Design review: a minibinder against a HicB-like antitoxin

The target is the HicB-like antitoxin of toxin-antitoxin system domain-containing protein from Alphaproteobacteria, possibly one domain of it.

Target sequence: MKPYIVIVHKDEHSAYGMSFPDAPGCFSAADEIDDIFAMAAEALEGWTEAMIEFGDPLPTTRDLSDIKADPKWADSFEDAELVIALPAPRPELIQQAA

Starting binder: SKKARKWEKKLAKAIMEDFEEMVERLKRLNPEDAEEIEEVVEELEEEIEEIIEEKVESLEEKKYISGVLYEAIKVVLKELRERGIEVKLRPQ

Structure prediction before any mutation:
């Protein structure tokens, strides 16, 4: 499964905001740049758990070029501070956390 | 700040669009009930928008949003059930 693309934005006086084009309804924020990856991973894990609980199949992840061509997301890349690729969570590893 | 609220509005709009896509999928899975589903979503639009906006406004404290579409669709499912309509959430 291809990684999830994460679009990271920052206004001058705000936290880093994160959106996940291939994970509908998943969003995150980080106060510091050092926290971006950890907060994005936690959000994606929570989203994956919610999708499994709801019983929806996980959507297929897309290539970056296809997401950039999507009119829903194209403008988000123009204003992005960062774009990162995040590995898909593995459900068995989520269950190992006691 | 006004700039923080600007991206919050973009975020709420994106979540609403994702919710609309989820509703379209629900209608495809339940073609005999598609008109009632659409009617209920239209009737509940303001309540759904409030749910989404409250989640976005809470982002500063919670640091992420991960289940908002599930919370929103549950409101629609509850109303449909009160009307005696049970819908499929995934293919059989």
């Amino acid at each position: 499964m291809k990684p999830y693309i994460v679009i990271v934005h920052k206004d001058e006086h705000s936290a880093y905001g994160m959106s996940f084009p291939d994970a509908p309804g998943c969003f995150s924020a980080a106060d510091e740049i050092d926290d971006i990856f950890a907060m994005a991973a936690e959000a994606l894990e929570g989203w994956t758990e919610a999708m499994i609980e709801f019983g929806d199949p996980l959507p297929t992840t897309r290539d970056l070029s296809d997401i950039k061509a999507d009119p829903k997301w194209a403008d988000s890349f123009e204003d992005a501070e960062l774009v990162i690729a995040l590995p898909a969570p593995r459900p068995e590893l989520i269950q190992q956390a006691a | 700040s006004k700039k923080a609220r600007k991206w919050e509005k973009k975020l709420a709009k994106a979540i609403m669009e994702d919710f609309e896509e989820m509703v379209e999928r629900l209608k495809r899975l339940n073609p005999e009930d598609a008109e009632e589903i659409e009617e209920v979503v239209e009737e509940l639009e303001e309540e759904i928008e409030e749910i989404i906006e409250e989640k976005v406004e809470s982002l500063e404290e919670k640091k992420y949003i991960s289940g908002v579409l599930y919370e929103a669709i549950k409101v629609v499912l509850k109303e449909l059930r009160e009307r005696g309509i049970e819908v499929k959430l995934r293919p059989q």

However plausible they look, all structures and binding effects here are computed, and none is measured.

Mutant 1. If K3S+E21D+K63L is tested, it should come out behind the running best, which is the starting design. The changes remove two loop lysines and shorten an acidic side chain in helix 1. Neither binder is placed reliably on the target, so no contact explains the drop.

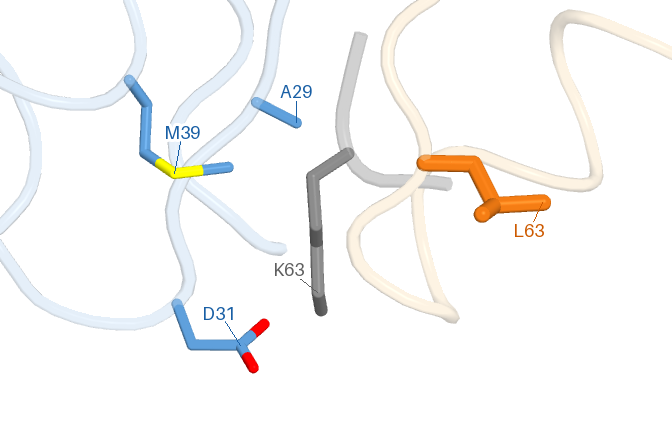
K63L near target A29, D31 and M39, with the old side chain in gray, the new one in orange and target residues in blue. Only one of the repeated predictions is pictured each time, with dashes for its possible hydrogen bonds; a bond that most other predictions lack is treated as absent in the text.

Mutant 2. With K63Y in place, predicted binding falls. An aromatic ring replaces a flexible, positive loop side chain, and the binding mode remains unresolved. Both replacements of K63 fare worse, though only this one is made alone.

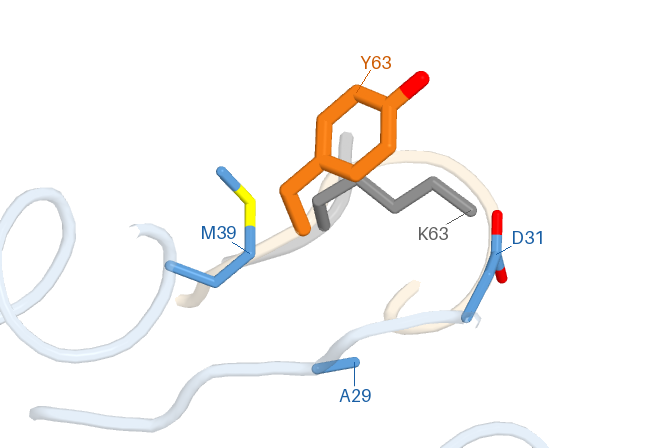
K63Y with target A29, D31 and M39.

Mutant 3. G67W is expected to weaken binding. It puts the largest side chain where a loop had none. Crowding or lost backbone freedom could be responsible, but there is no dependable complex to check this against.

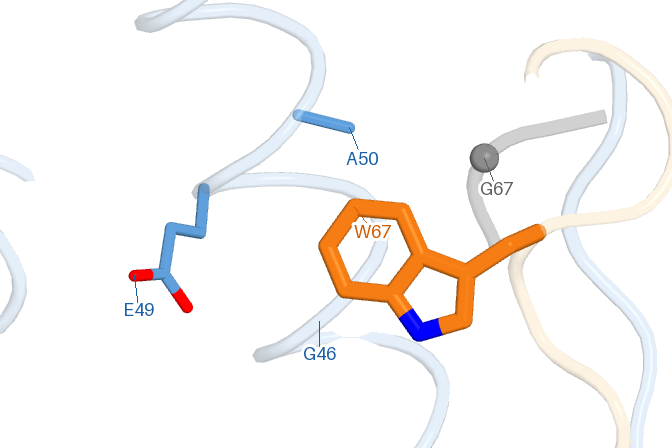
G67W with target G46, E49 and A50.

Mutant 4. Flag on A4E+L77D: possible affinity loss. The changes add negative charge to the N-terminal loop and helix 3. That may suit this acidic target poorly, and aspartate may also unsettle the helix, but the placement is too uncertain to tell.

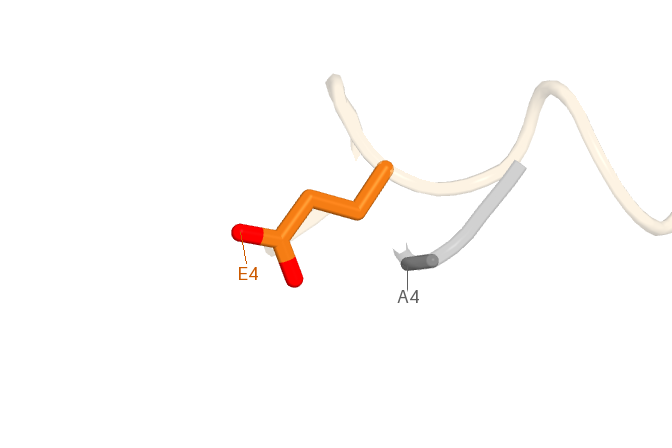
A4E, with the old binder laid onto the new pose and no target residue close enough to draw.

Mutant 5. R25E+L69R seems, in the model, to make little difference to binding. The new R69 in helix 3 rests against target P24, while E25 in helix 1 finds no consistent partner. That contact brings no clear advantage, and the starting design stays the running best.

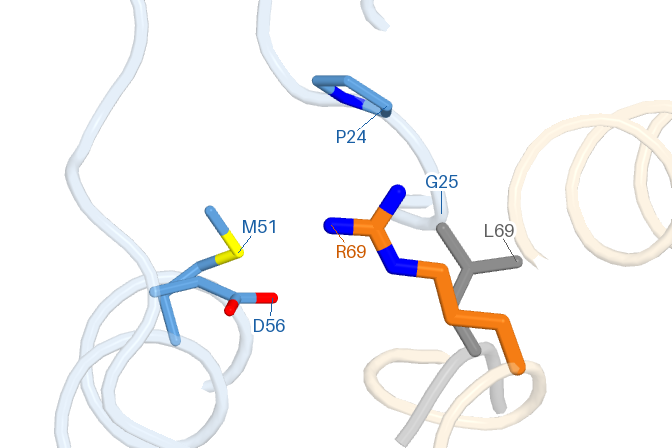
L69R with target P24, G25, M51 and D56.

Mutant 6. If E17T+I65V+L69G is tested, it should come out about level with the running best. Side chains shrink in helix 1, a loop and helix 3. With neither design convincingly docked, the tie says little about what these positions tolerate.

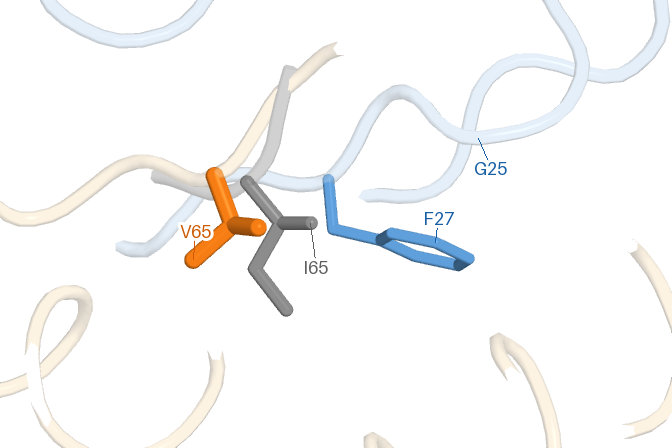
I65V with target G25 and F27.

Mutant 7. With D18K in place, modelled binding falls. This charge reversal in helix 1 yields no trustworthy pose, so the cause is unclear. Simply adding positive charge against an acidic target is apparently not enough.

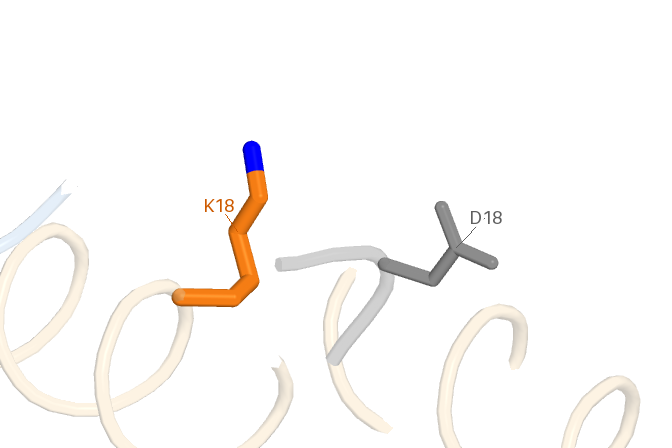
D18K, with the old binder laid onto the new pose and no target residue close enough to draw.

Mutant 8. L11V is expected to improve binding greatly. The binder now takes a defined position, with V11 of helix 1 against the ring of F27 on a target strand. Valine keeps the nonpolar character with one carbon fewer, which plausibly lets the helix sit closer to that ring. L11V is carried forward as the running best.

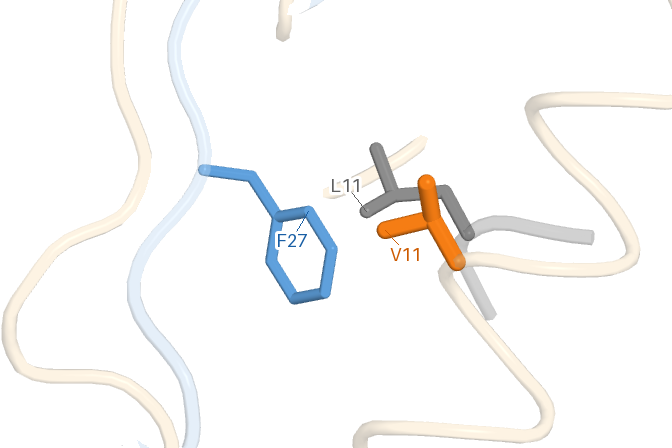
L11V with target F27.

Mutant 9. Flag on E60I+I65M: possible large affinity loss. In the running best, E60 in helix 2 touches target A15 and hydrogen-bonds to its backbone, while loop residue I65 makes a backbone-to-backbone hydrogen bond with target F27. The mutant no longer docks reliably. An isoleucine side chain cannot hydrogen-bond, and methionine might shift the loop, so either change could be responsible.

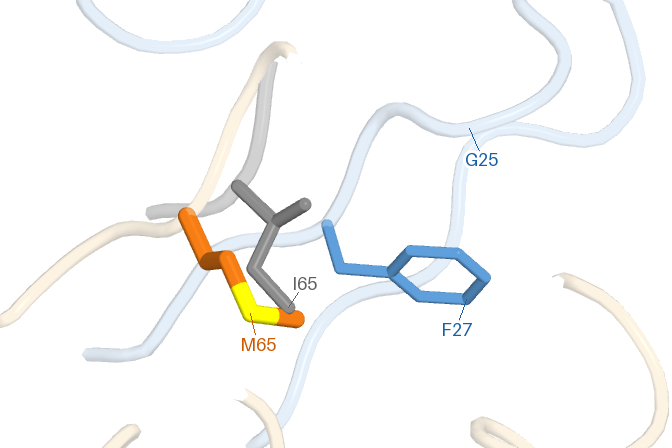
I65M with target G25 and F27.

Mutant 10. D18A+Y64L+I65V seems to hurt predicted binding badly. Binder D18 forms a salt bridge with target K72, hydrogen-bonds to the backbone of G25 and touches P24. Binder Y64 lies over target S28, E42 and A43, next to the I65 backbone bond. After the changes, no clear pose remains. Alanine can make neither polar interaction of D18, an attractive explanation that also fits the D18K result, but the two loop changes may contribute.

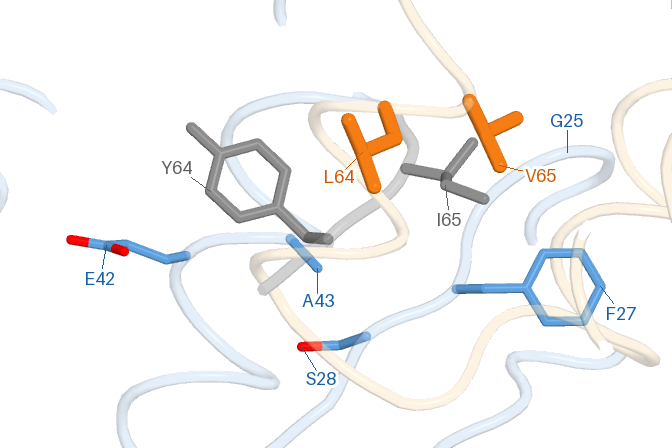
Y64L and I65V, laid onto the earlier design's pose, with target G25, F27, S28, E42 and A43.

Mutant 11. If W7L+L59I+K74E is tested, it should come out far behind the running best. All three binder helices are affected: W7 covers target G17, L59 lies along target F27, S28 and A29, and K74 leans on target F54. The defined placement disappears. Losing a flat ring over glycine, altering the branching at 59 and bringing an acid to an aromatic patch are all possible causes.

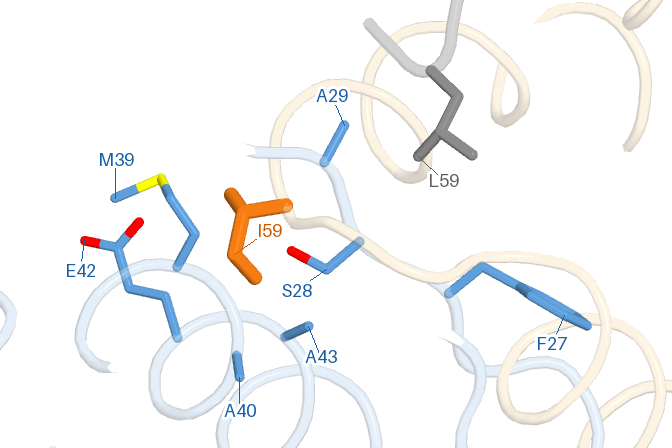
L59I, laid onto the earlier design's pose, with target F27, S28, A29, M39, A40, E42 and A43.

Mutant 12. With W7F+A14L in place, predicted binding rises. Where W7 contacts only target G17, F7 reaches H9, G17 and M18, and its backbone hydrogen-bonds to target D11. Binder A14 merely grazes target F27, whereas L14 packs against F27, K72 and W73.

A smaller ring and a larger aliphatic side chain appear to fit helix 1 more snugly, though their effects cannot be separated. Elsewhere, binder K6 gains a salt bridge to target D79, K10 a hydrogen bond to target S76, and I65 packing on target F27. Both changes join the running best.

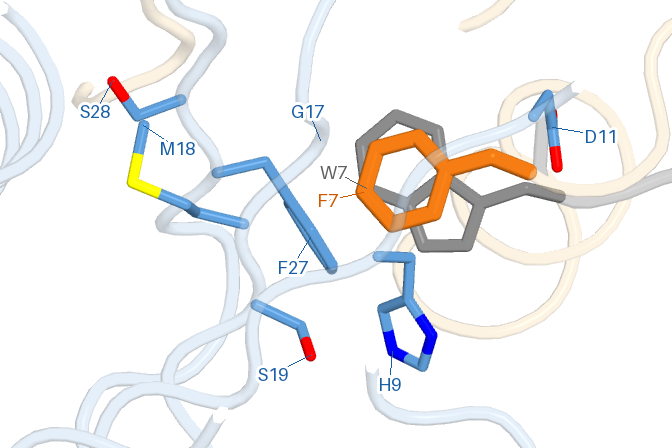
W7F with target H9, D11, G17, M18, S19, F27 and S28.

Mutant 13. V11M is expected to weaken binding. Methionine still contacts target F27, and binder K3 even gains a contact with target D11, so the contacts alone do not explain the loss. Valine has now outperformed both leucine and methionine, suggesting that this spot suits a short, compact side chain. V11 stays.

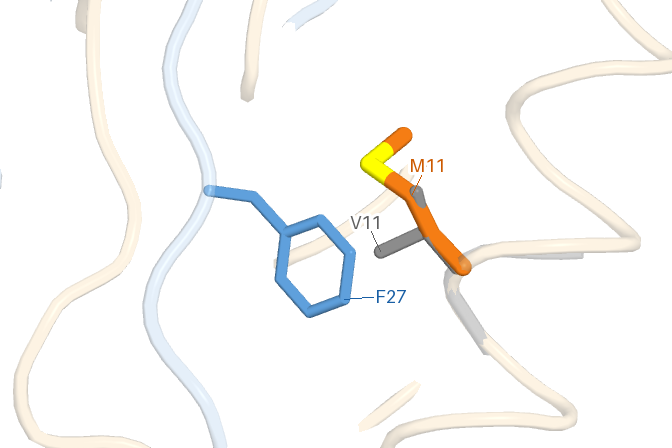
V11M with target F27.

Mutant 14. Flag on I15N+V68Y+Y70M: possible large affinity loss. Binder I15 in helix 1 is part of the nonpolar cluster around target F27. In helix 3, V68 just brushes target G25, while Y70 packs against target A50, M51, F54 and D56 and hydrogen-bonds to D56. The mutant has no settled pose. Asparagine makes the cluster more polar, tyrosine at 68 may be too bulky, and methionine lacks both the ring and the hydroxyl of Y70. Any of these could matter.

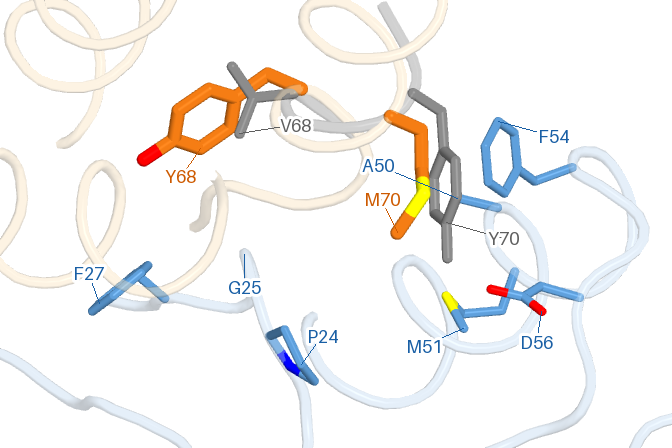
Y70M and V68Y with target P24, G25, F27, A50, M51, F54 and D56.

Mutant 15. R5L+Y64D+L69V seems to hurt modelled binding severely. Binder R5 touches target S14, but L5 has no regular partner. D64 keeps only faint contact with target E42 and A43 and leaves S28. V69 loses target P24 and hardly reaches G25.

Binder S66 gains a hydrogen bond to the backbone of target A43, while the salt bridge from K6 to target D79 goes. Thinner packing at all three sites, plus an acid beside target E42, probably accounts for the decline.

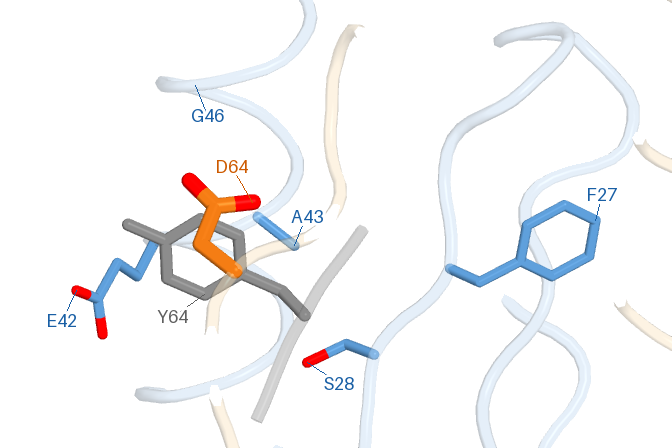
Y64D with target F27, S28, E42, A43 and G46.

Mutant 16. If K2P+K10R+Y64P is tested, it should come out ahead of the running best. Position 2 has no lasting target contact before or after. In helix 1, R10 trades the lysine's hydrogen bond to target S76 for a salt bridge with target D79, which suits arginine's longer reach. P64 gives up target S28 but keeps its packing on E42 and A43, so tyrosine is not essential here.

The loop also rearranges: binder K62 now lies against target A29, A30 and D31, while K63 loses backbone hydrogen bonds to S28 and A29 and a salt bridge to D31. The new charge pair or stiffer loops could explain the gain. All three changes are kept.

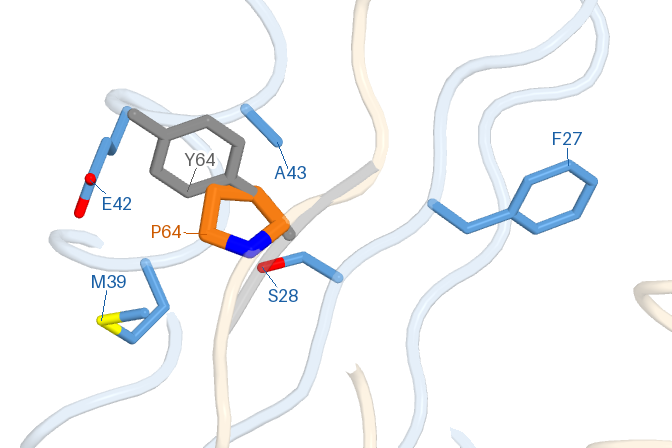
Y64P with target F27, S28, M39, E42 and A43.

Mutant 17. With K3L+A4P+L89P in place, computed binding rises. All three changes are in loops. P4 gives up alanine's backbone hydrogen bond to target D11 and nestles among target H9, K10, S14, A15, Y16 and G17. Position 3 leaves D11 and only skims target S14 and A29, and P89 has less contact with target F54 than leucine does.

Binder S1 now packs on target S14 and A15, and its backbone hydrogen-bonds to target D31. Lost are the K6 salt bridge to target D79, the K62 contact with target A30 and the R90 hydrogen bond to the backbone of target G55. A better-seated N-terminus is the likeliest explanation, although no change is isolated. The set is carried forward.

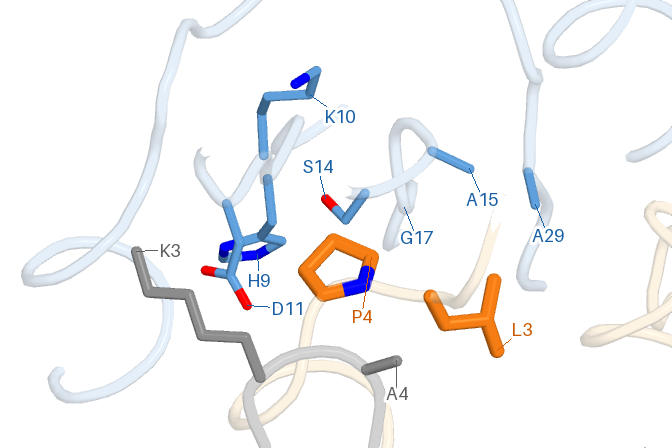
A4P and K3L with target H9, K10, D11, S14, A15, G17 and A29.

The best design overall is mutant 17, which carries K2P+K3L+A4P+W7F+K10R+L11V+A14L+Y64P+L89P. It has a confidently modelled interface and is predicted to bind far better than the start.

Final binder: SPLPRKFEKRVAKLIMEDFEEMVERLKRLNPEDAEEIEEVVEELEEEIEEIIEEKVESLEEKKPISGVLYEAIKVVLKELRERGIEVKPRPQ

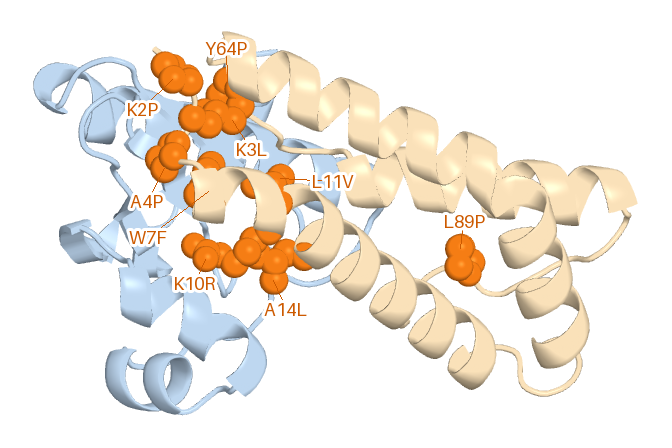
The final complex, with the target in pale blue, the binder in pale orange and side chains that differ from the start as orange spheres.

The predictions favor a close-fitting nonpolar cluster around target F27, built from binder F7, V11, L14, I15, L59 and I65. The best-supported choice is valine at 11, where longer side chains do worse. Phenylalanine at 7 and leucine at 14 are favored as a pair. A second patch, around target F54, takes binder Y70, I73, K74 and L77, with the tyrosine also hydrogen-bonding to target D56.

Around these patches, the favored design matches charges locally: binder D18 and E21 with target K72, R10 with D79, R25 with D56, and K62 with D31. Prolines at binder positions 4 and 64 supply compact packing, and the backbone of I65 pairs with that of target F27.

The predictions argue against lysine at 18, tyrosine at 63 and tryptophan at 67, each tried alone in the starting design. With less certainty, because the changes come in groups, they also discourage acids at 64, 74 or 77, a polar residue at 15, trimming D18 or L69 in the docked binder, and removing the aromatic ring at 7 or 70.